Side-chain changes in a minibinder against a VOC domain-containing protein

The target was a VOC domain-containing protein.

Target sequence: MLDHVSVGVADLERAARFYEAALAPLGLTKLIVRPATVGFGKSYPEFWINLRPNMARVSPDSGTHICLRARTTGEVEAFYAAALGAGGADNGPPGVRPHDRVKYFAALVADPDGNRIEAVTFLKDDKPDYSRLAT

Starting binder sequence: DRDRDRGEIATIRFRGRDGRRFEVRVPVEYLKRRRNRPGSFLVRYPDGYTARVFTVPLPGARRVIPVIARDKRGRIVGAAPSIVRVR

Co-folded model of the target and the binder:
């Protein structure tokens, strides 16, 4: 069980503007503002950004990302649109991600520092069915 | 005629990846509607492009207005959000 996550950002005000726009469709708002950190959440801070003014841009090959749950495909689309317009980059347009066990609708973006953020919702007709794994 | 003051329009302008210009006009009264979740509507252009406009509430009578533009094959070609204050 995760309590919270945090990411480093080189410019706190720029990142706060990005995340306020991008996370709003998912129901997260800016809850805590401090000189070197900002916290976002629904009722308590669940997603933090921390100022690291000398950080390098996150590598495309870092192997890390944070995936946030959305309630609807519209929320996933709004997240992606808000992120791109707030200075983020495309890392996977909104769409169905076919999988051998479950289908979901997701979008992926990179923030201005290269941190990768995903929003996902599960499609109703694609619940996993583990009863067919045995013969 | 426009002797009414209710016709305020918020205009969002942006460029797609190929340089195509988009203009989206949103009635301000639409932005003032209370929503628990993003609402959206679709703009269709004569050349077959579209823009989907979302409205997402923020604290302090503000909105995020994400816009996603698609070509006539449905491919995403641009996006433009803004945070606006509605009163």
């Amino acid at each position: 069980m995760l309590d919270h996550v945090s990411v480093g950002v080189a410019d706190l005000e720029r990142a706060a503007r990005f995340y306020e726009a991008a996370l709003a469709p998912l129901g997260l708002t800016k809850l805590i503002v401090r000189p070197a950190t900002v916290g976002f959440g629904k009722s308590y801070p669940e997603f933090w950004i921390n100022l690291r003014p000398n950080m390098a841009r996150v590598s495309p090959d870092s192997g890390t990302h944070i995936c946030l749950r959305a309630r609807t495909t519209g929320e996933v689309e709004a997240f992606y649109a808000a992120a791109l317009g707030a200075g983020g980059a495309d890392n996977g347009p909104p769409g169905v991600r076919p999988h051998d066990r479950v289908k979901y609708f997701a979008a992926l973006v990179a923030d201005p520092d290269g941190n990768r953020i995903e929003a996902v919702t599960f499609l109703k007709d694609d619940k996993p069915d583990y009863s067919r794994l045995a013969t | 005629d426009r002797d009414r003051d209710r016709g305020e329009i918020a205009t969002i302008r942006f460029r797609g990846r190929d340089g195509r210009r988009f203009e989206v006009r949103v009635p301000v009264e639409y932005l003032k509607r209370r929503r628990n979740r993003p609402g959206s509507f679709l703009v269709r252009y004569p050349d077959g492009y579209t823009a989907r406009v979302f409205t997402v509430p923020l604290p302090g009578a503000r909105r995020v207005i994400p816009v996603i533009a698609r070509d006539k094959r449905g491919r995403i070609v641009g996006a433009a959000p803004s945070i606006v204050r509605v009163r």

All structures and outcomes here were predicted by computer, and none was measured.

Round 1 made the binder change R37Q, which was predicted to be neutral. In a binder loop, R37 had rested against target R71, placing two positive charges close together, whereas Q37 had no lasting contact. Relief from repulsion may have offset the lost packing. The starting design remained the baseline, the best design so far.

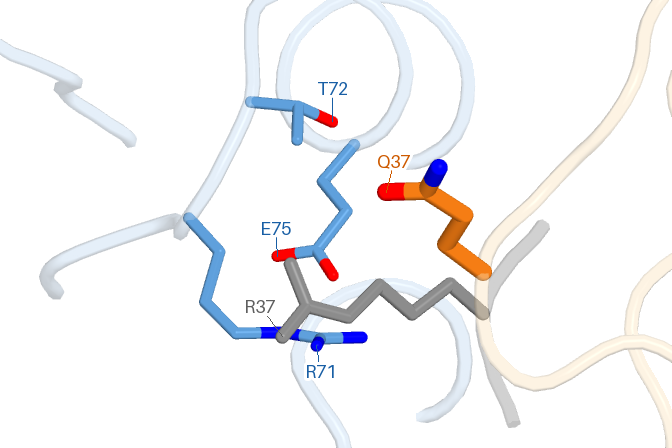
Binder change R37Q near target R71, T72 and E75, with the old side chain gray, the new one orange and target residues blue. Throughout, dashed lines are the polar contacts of just the one model drawn; some don't hold up in repeat predictions, and the text doesn't count them.

Round 2 combined F54M and V64W, and the modelled interface deteriorated sharply. Binder F54, in strand 4, had lain against target E77 and A78, and binder V64, in strand 5, against target A21. The variant could not be placed reliably on the target. Tryptophan may have been too bulky, but neither change could be blamed alone.

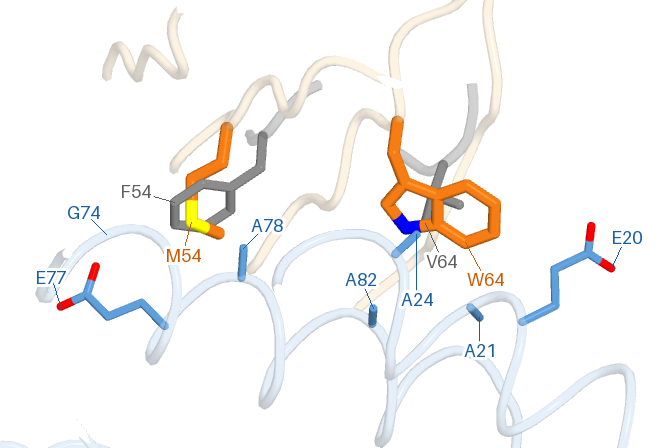
F54M and V64W, with target A21, A24, E77 and A78.

In round 3, P57I was predicted to be deleterious. Binder P57, in strand 4, had only grazed target A24, and I57 made no consistent contact. Elsewhere, binder P38 lost its packing against target P25 and A78, suggesting that proline at position 57 helped shape the binder.

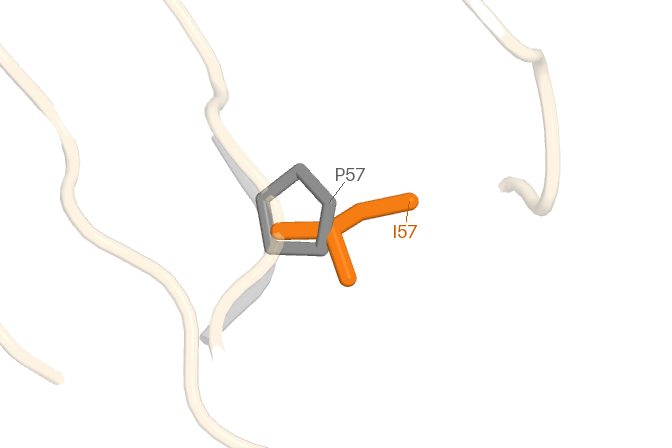
P57I, with no target residue near enough to be drawn.

Round 4 paired F54V with V64L, and the modelled interaction got much weaker. Binder V54 kept target A78 but no longer reached E77, while binder L64 still met target A21. Binder P38 and L58 also came away from target P25 and E20, respectively. Losing the broad aromatic ring was a plausible cause, though the longer side chain at position 64 may have contributed.

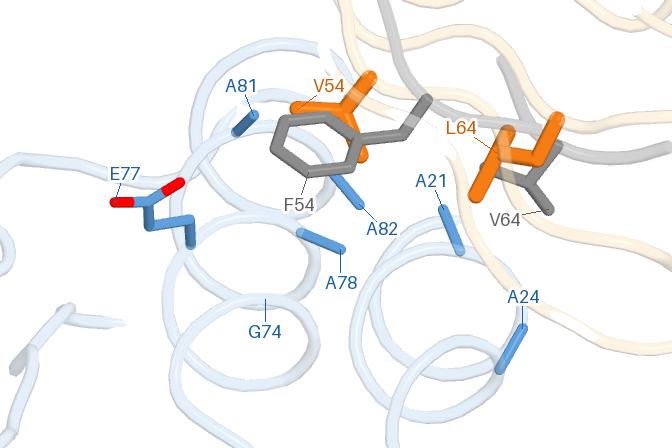
F54V and V64L, with target A21, E77 and A78.

Round 5 introduced P66K, which was predicted to destabilize the complex severely. Binder P66, in strand 5, had sat against the helical target residues A81 and A82, and the lysine variant had no dependable binding position. Alanines offer a nonpolar surface close to the backbone, probably a poor setting for a long, charged side chain.

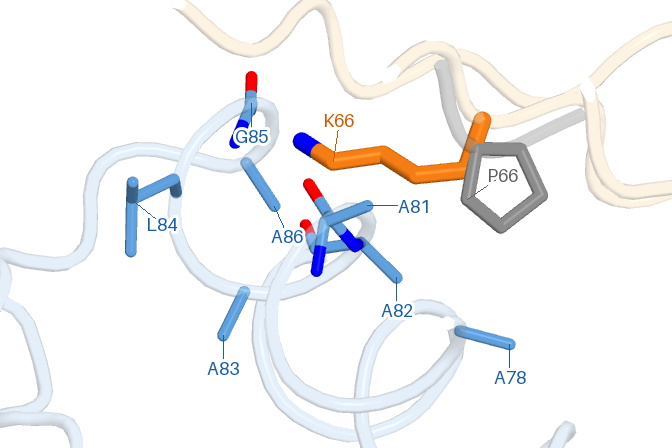
P66K laid onto the earlier design's pose, with target A78, A81 and A82.

With P59Y and P66M in round 6, the design was predicted to bind far worse. Binder loop residue P59 had touched target T29, and binder P66 had covered target A81 and A82. The variant's placement was too uncertain to assign new contacts. Methionine may have fitted poorly despite being nonpolar, but its effect could not be separated from the tyrosine's.

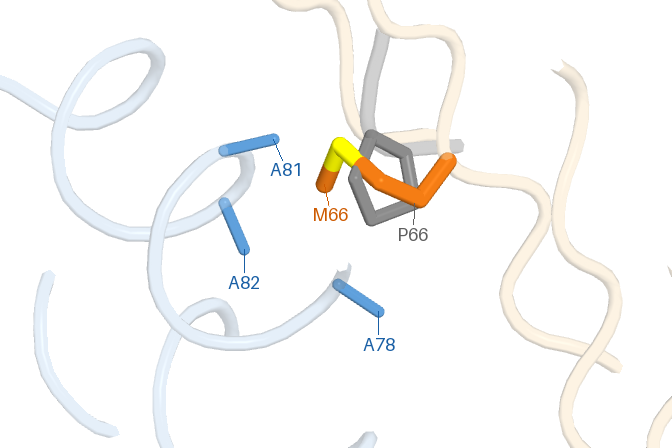
P66M, with target A78, A81 and A82.

Round 7 tested A80F, and the modelled interface deteriorated. Binder A80, in strand 6, had brushed target G85, and the much larger F80 only skimmed target A81 and G85. Meanwhile, binder P38 lost contact with target P25 and E75. The ring added little packing and may have shifted how the binder sat.

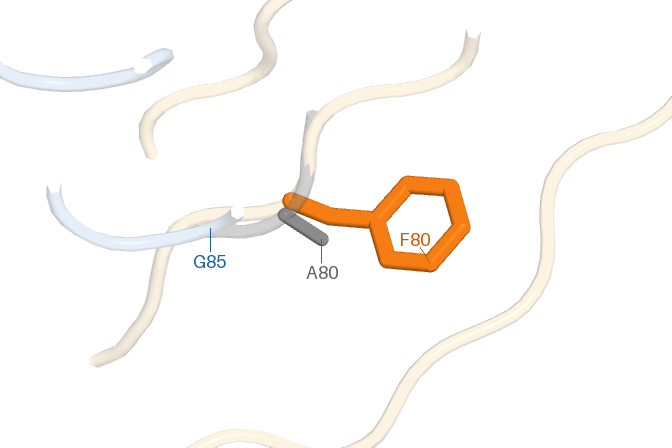
A80F, with target G85.

In round 8, P66W was predicted to be strongly deleterious. The packing of binder P66 on target A81 and A82 gave way to an uncertain arrangement of the two proteins. Tryptophan is uncharged, so charge alone could not account for this position's sensitivity.

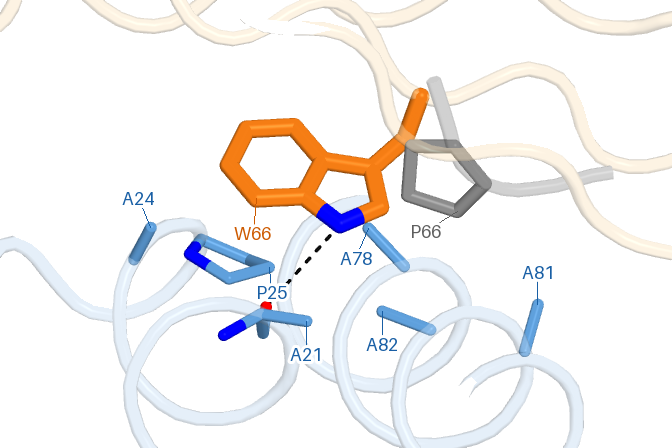
P66W, with target residues including A78, A81 and A82.

Round 9 tried P66F, and the modelled interaction became far weaker. Again, no reliable placement replaced the fit against target A81 and A82. Every replacement for binder P66 was larger and lacked proline's backbone constraint, so crowding, altered strand shape or both could explain the pattern. The starting design was still the baseline.

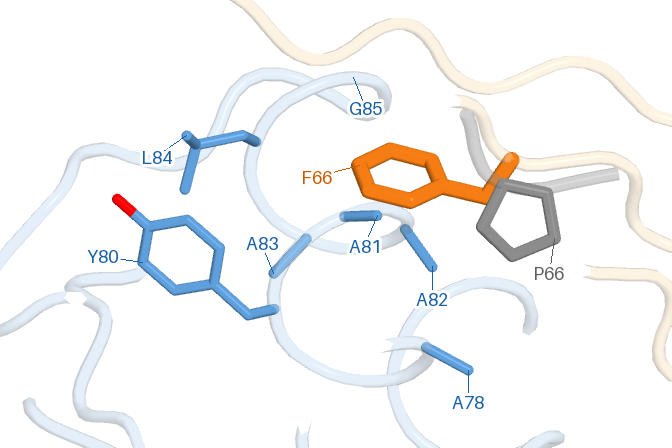
P66F laid onto the earlier design's pose, with target A78, A81 and A82.

Round 10 combined V56F and R63F, and the modelled interface improved. In strand 4, binder V56 had contacted target A24 and P25, and F56 kept both while reaching target A78, spanning two helical segments. Binder position 63, in strand 5, had no persistent contact before or after. Binder I68 gained packing on target E77, while binder R37 and P38 lost contacts. The ring's extra reach at position 56 was a likely explanation, although neither change was tested alone. Both entered the baseline.

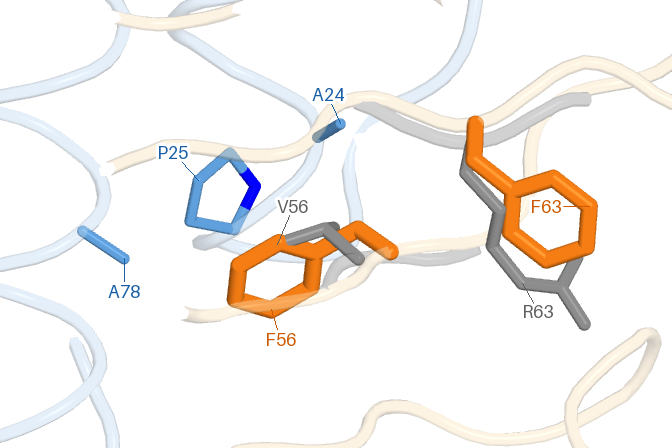
V56F and R63F, with target A24, P25 and A78.

In round 11, R70H was predicted to destabilize the complex greatly. In the new baseline, binder R70 in strand 5 formed a salt bridge with target E77, which H70 scarcely reached. Histidine is shorter and mostly uncharged at neutral pH, so it probably could not replace that ionic pairing.

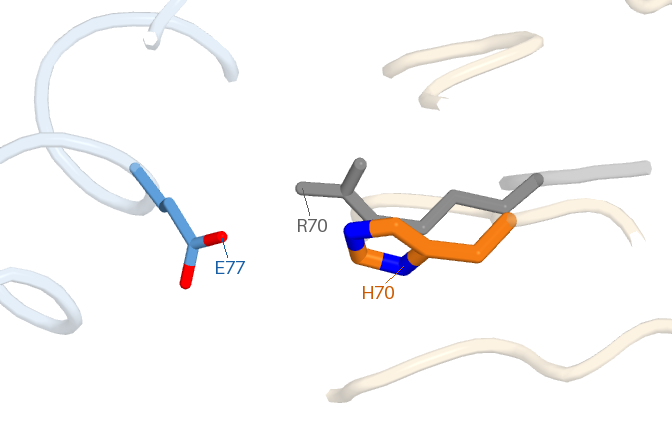
R70H, with target E77.

Round 12 made F56L, and the design was predicted to bind worse. Binder L56 retained target P25 but gave up A24 and A78. Since binder F63 was still present, this comparison supported a contribution from F56 itself, whose flat ring seemed to cover the patch better than a branched aliphatic side chain.

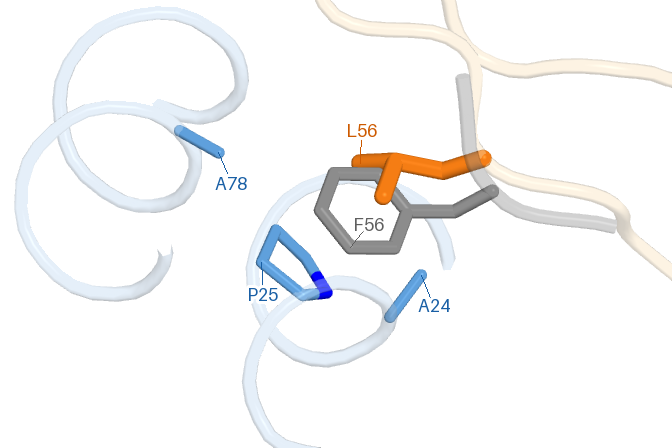
F56L, with target A24, P25 and A78.

With I68L in round 13, the modelled interaction got stronger. Binder I68, in strand 5, had rested on target E77 and A81, and L68 held both while also meeting target Y80. Leucine is the same size as isoleucine but branches farther from the backbone, which may have suited the approach to the tyrosine. I68L joined the baseline.

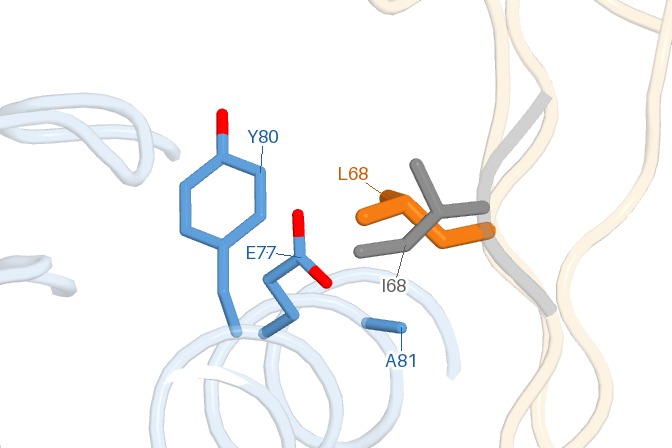
I68L, with target E77, Y80 and A81.

Round 14 introduced P81N, which was predicted to be beneficial. Binder P81, in strand 6, had contacted target A82, G85 and A86, whereas N81 kept only A82 and G85. The contacts did not explain the gain, though removing proline may have eased the strand's geometry. P81N was carried forward.

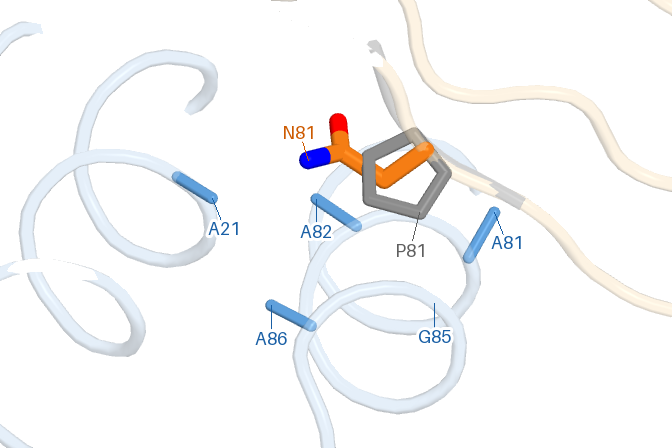
P81N, with target A82, G85 and A86.

Round 15 paired F56W with R70M, and the modelled interface deteriorated greatly. Binder W56 kept target A24, P25 and A78 and added E75. Binder M70 lost the salt bridge to target E77, which paired with binder R52 instead. Together with round 11, this pointed toward the loss of R70 as a cause, but a penalty from tryptophan could not be excluded. Neither change was kept.

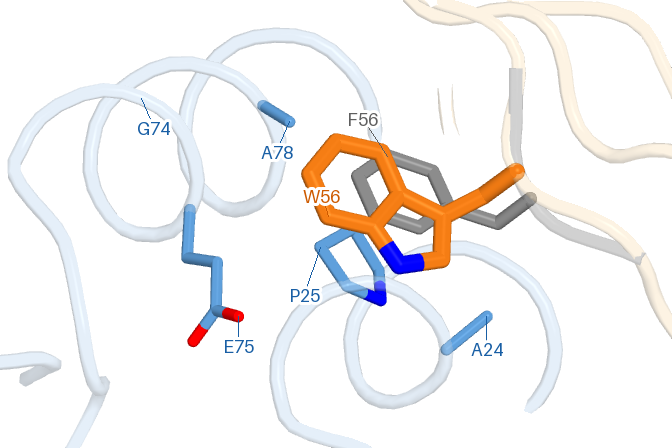
F56W, with target A24, P25, E75 and A78.

In round 16, G7S was predicted to be neutral. Binder position 7, in helix 1, made no sustained contact as either glycine or serine, consistent with its having little influence on the interface. The baseline kept G7.

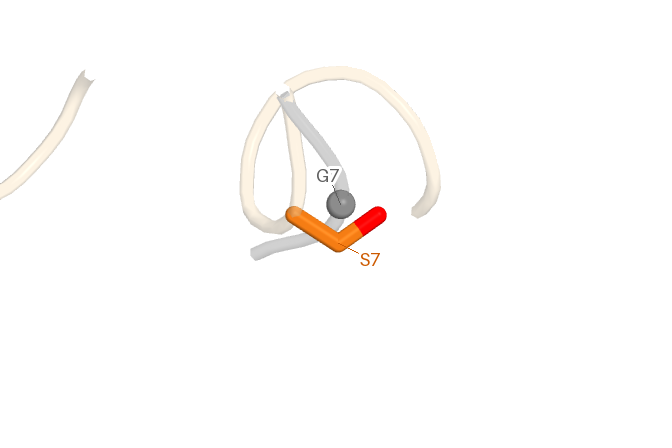
G7S, with no target residue near enough to be drawn.

Round 17 tested I76A, and the modelled interaction was essentially unchanged. Binder loop residue I76 had leaned on target Y80 and P94, while A76 only grazed these and P93. Binder L68 also lost its contact with target A81. The packing given up apparently added little overall, and the baseline retained I76.

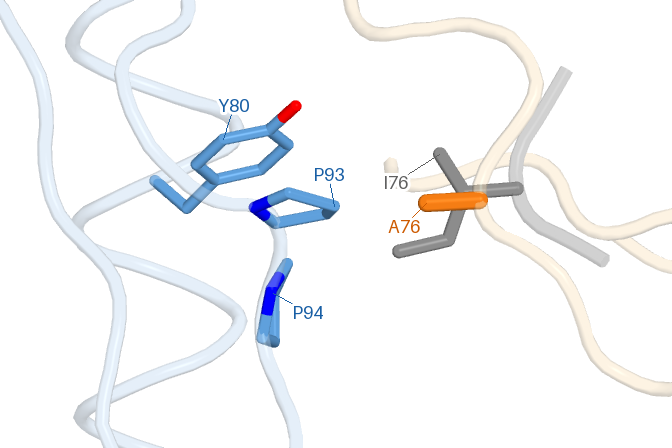
I76A, with target Y80, P93 and P94.

With R62H in round 18, the design was predicted to bind about equally well. Binder R62, in strand 5, had formed a salt bridge with target E20, and H62 had no regular contact. A salt bridge can barely repay the cost of displacing water from its charges, which may have been the case here. R62 stayed in the baseline.

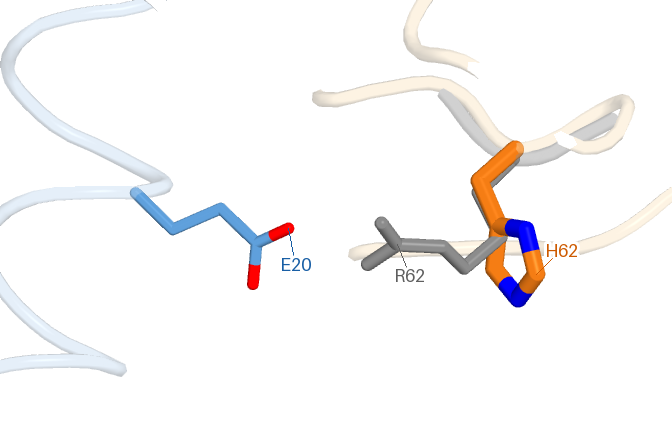
R62H, with target E20.

The best design overall was the baseline set in round 14, carrying V56F, R63F, I68L and P81N. It was predicted to bind far better than the start, and its interface was modelled with confidence.

Final binder sequence: DRDRDRGEIATIRFRGRDGRRFEVRVPVEYLKRRRNRPGSFLVRYPDGYTARVFTFPLPGARFVIPVLARDKRGRIVGAANSIVRVR

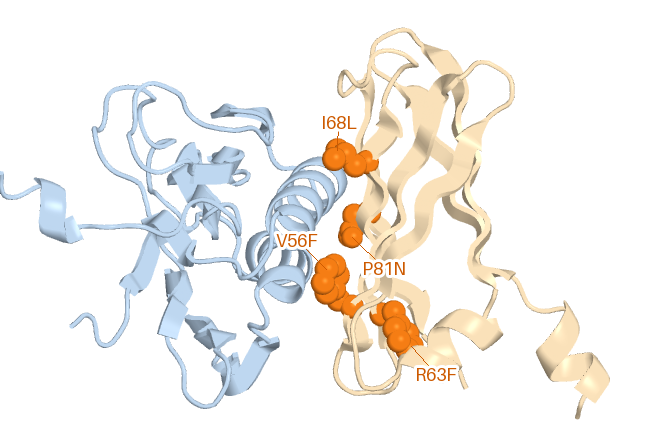
The whole final complex, with the target pale blue, the binder pale orange and side chains that differ from the start as orange spheres.

For this target, the predictions favored binder strands laid across the alanine-rich helical surface around target A21 to P25 and E77 to G85. On the binder, they favored phenylalanine at 56 to span target A24, P25 and A78, compact proline at 66 against target A81 and A82, and leucine at 68 beside target Y80. They also favored arginine at binder position 70 to pair with target E77 and, for less clear reasons, asparagine at binder position 81. Binder F54 and V64 appeared worth keeping, although they were only changed together.

The predictions disfavored larger residues at binder position 66, phenylalanine at 80, isoleucine in place of P57, and loss of the R70 salt bridge. The changes tried at binder positions 7, 37, 62 and 76 made little difference, so a contact visible in the model was not always one that the predicted binding depended on.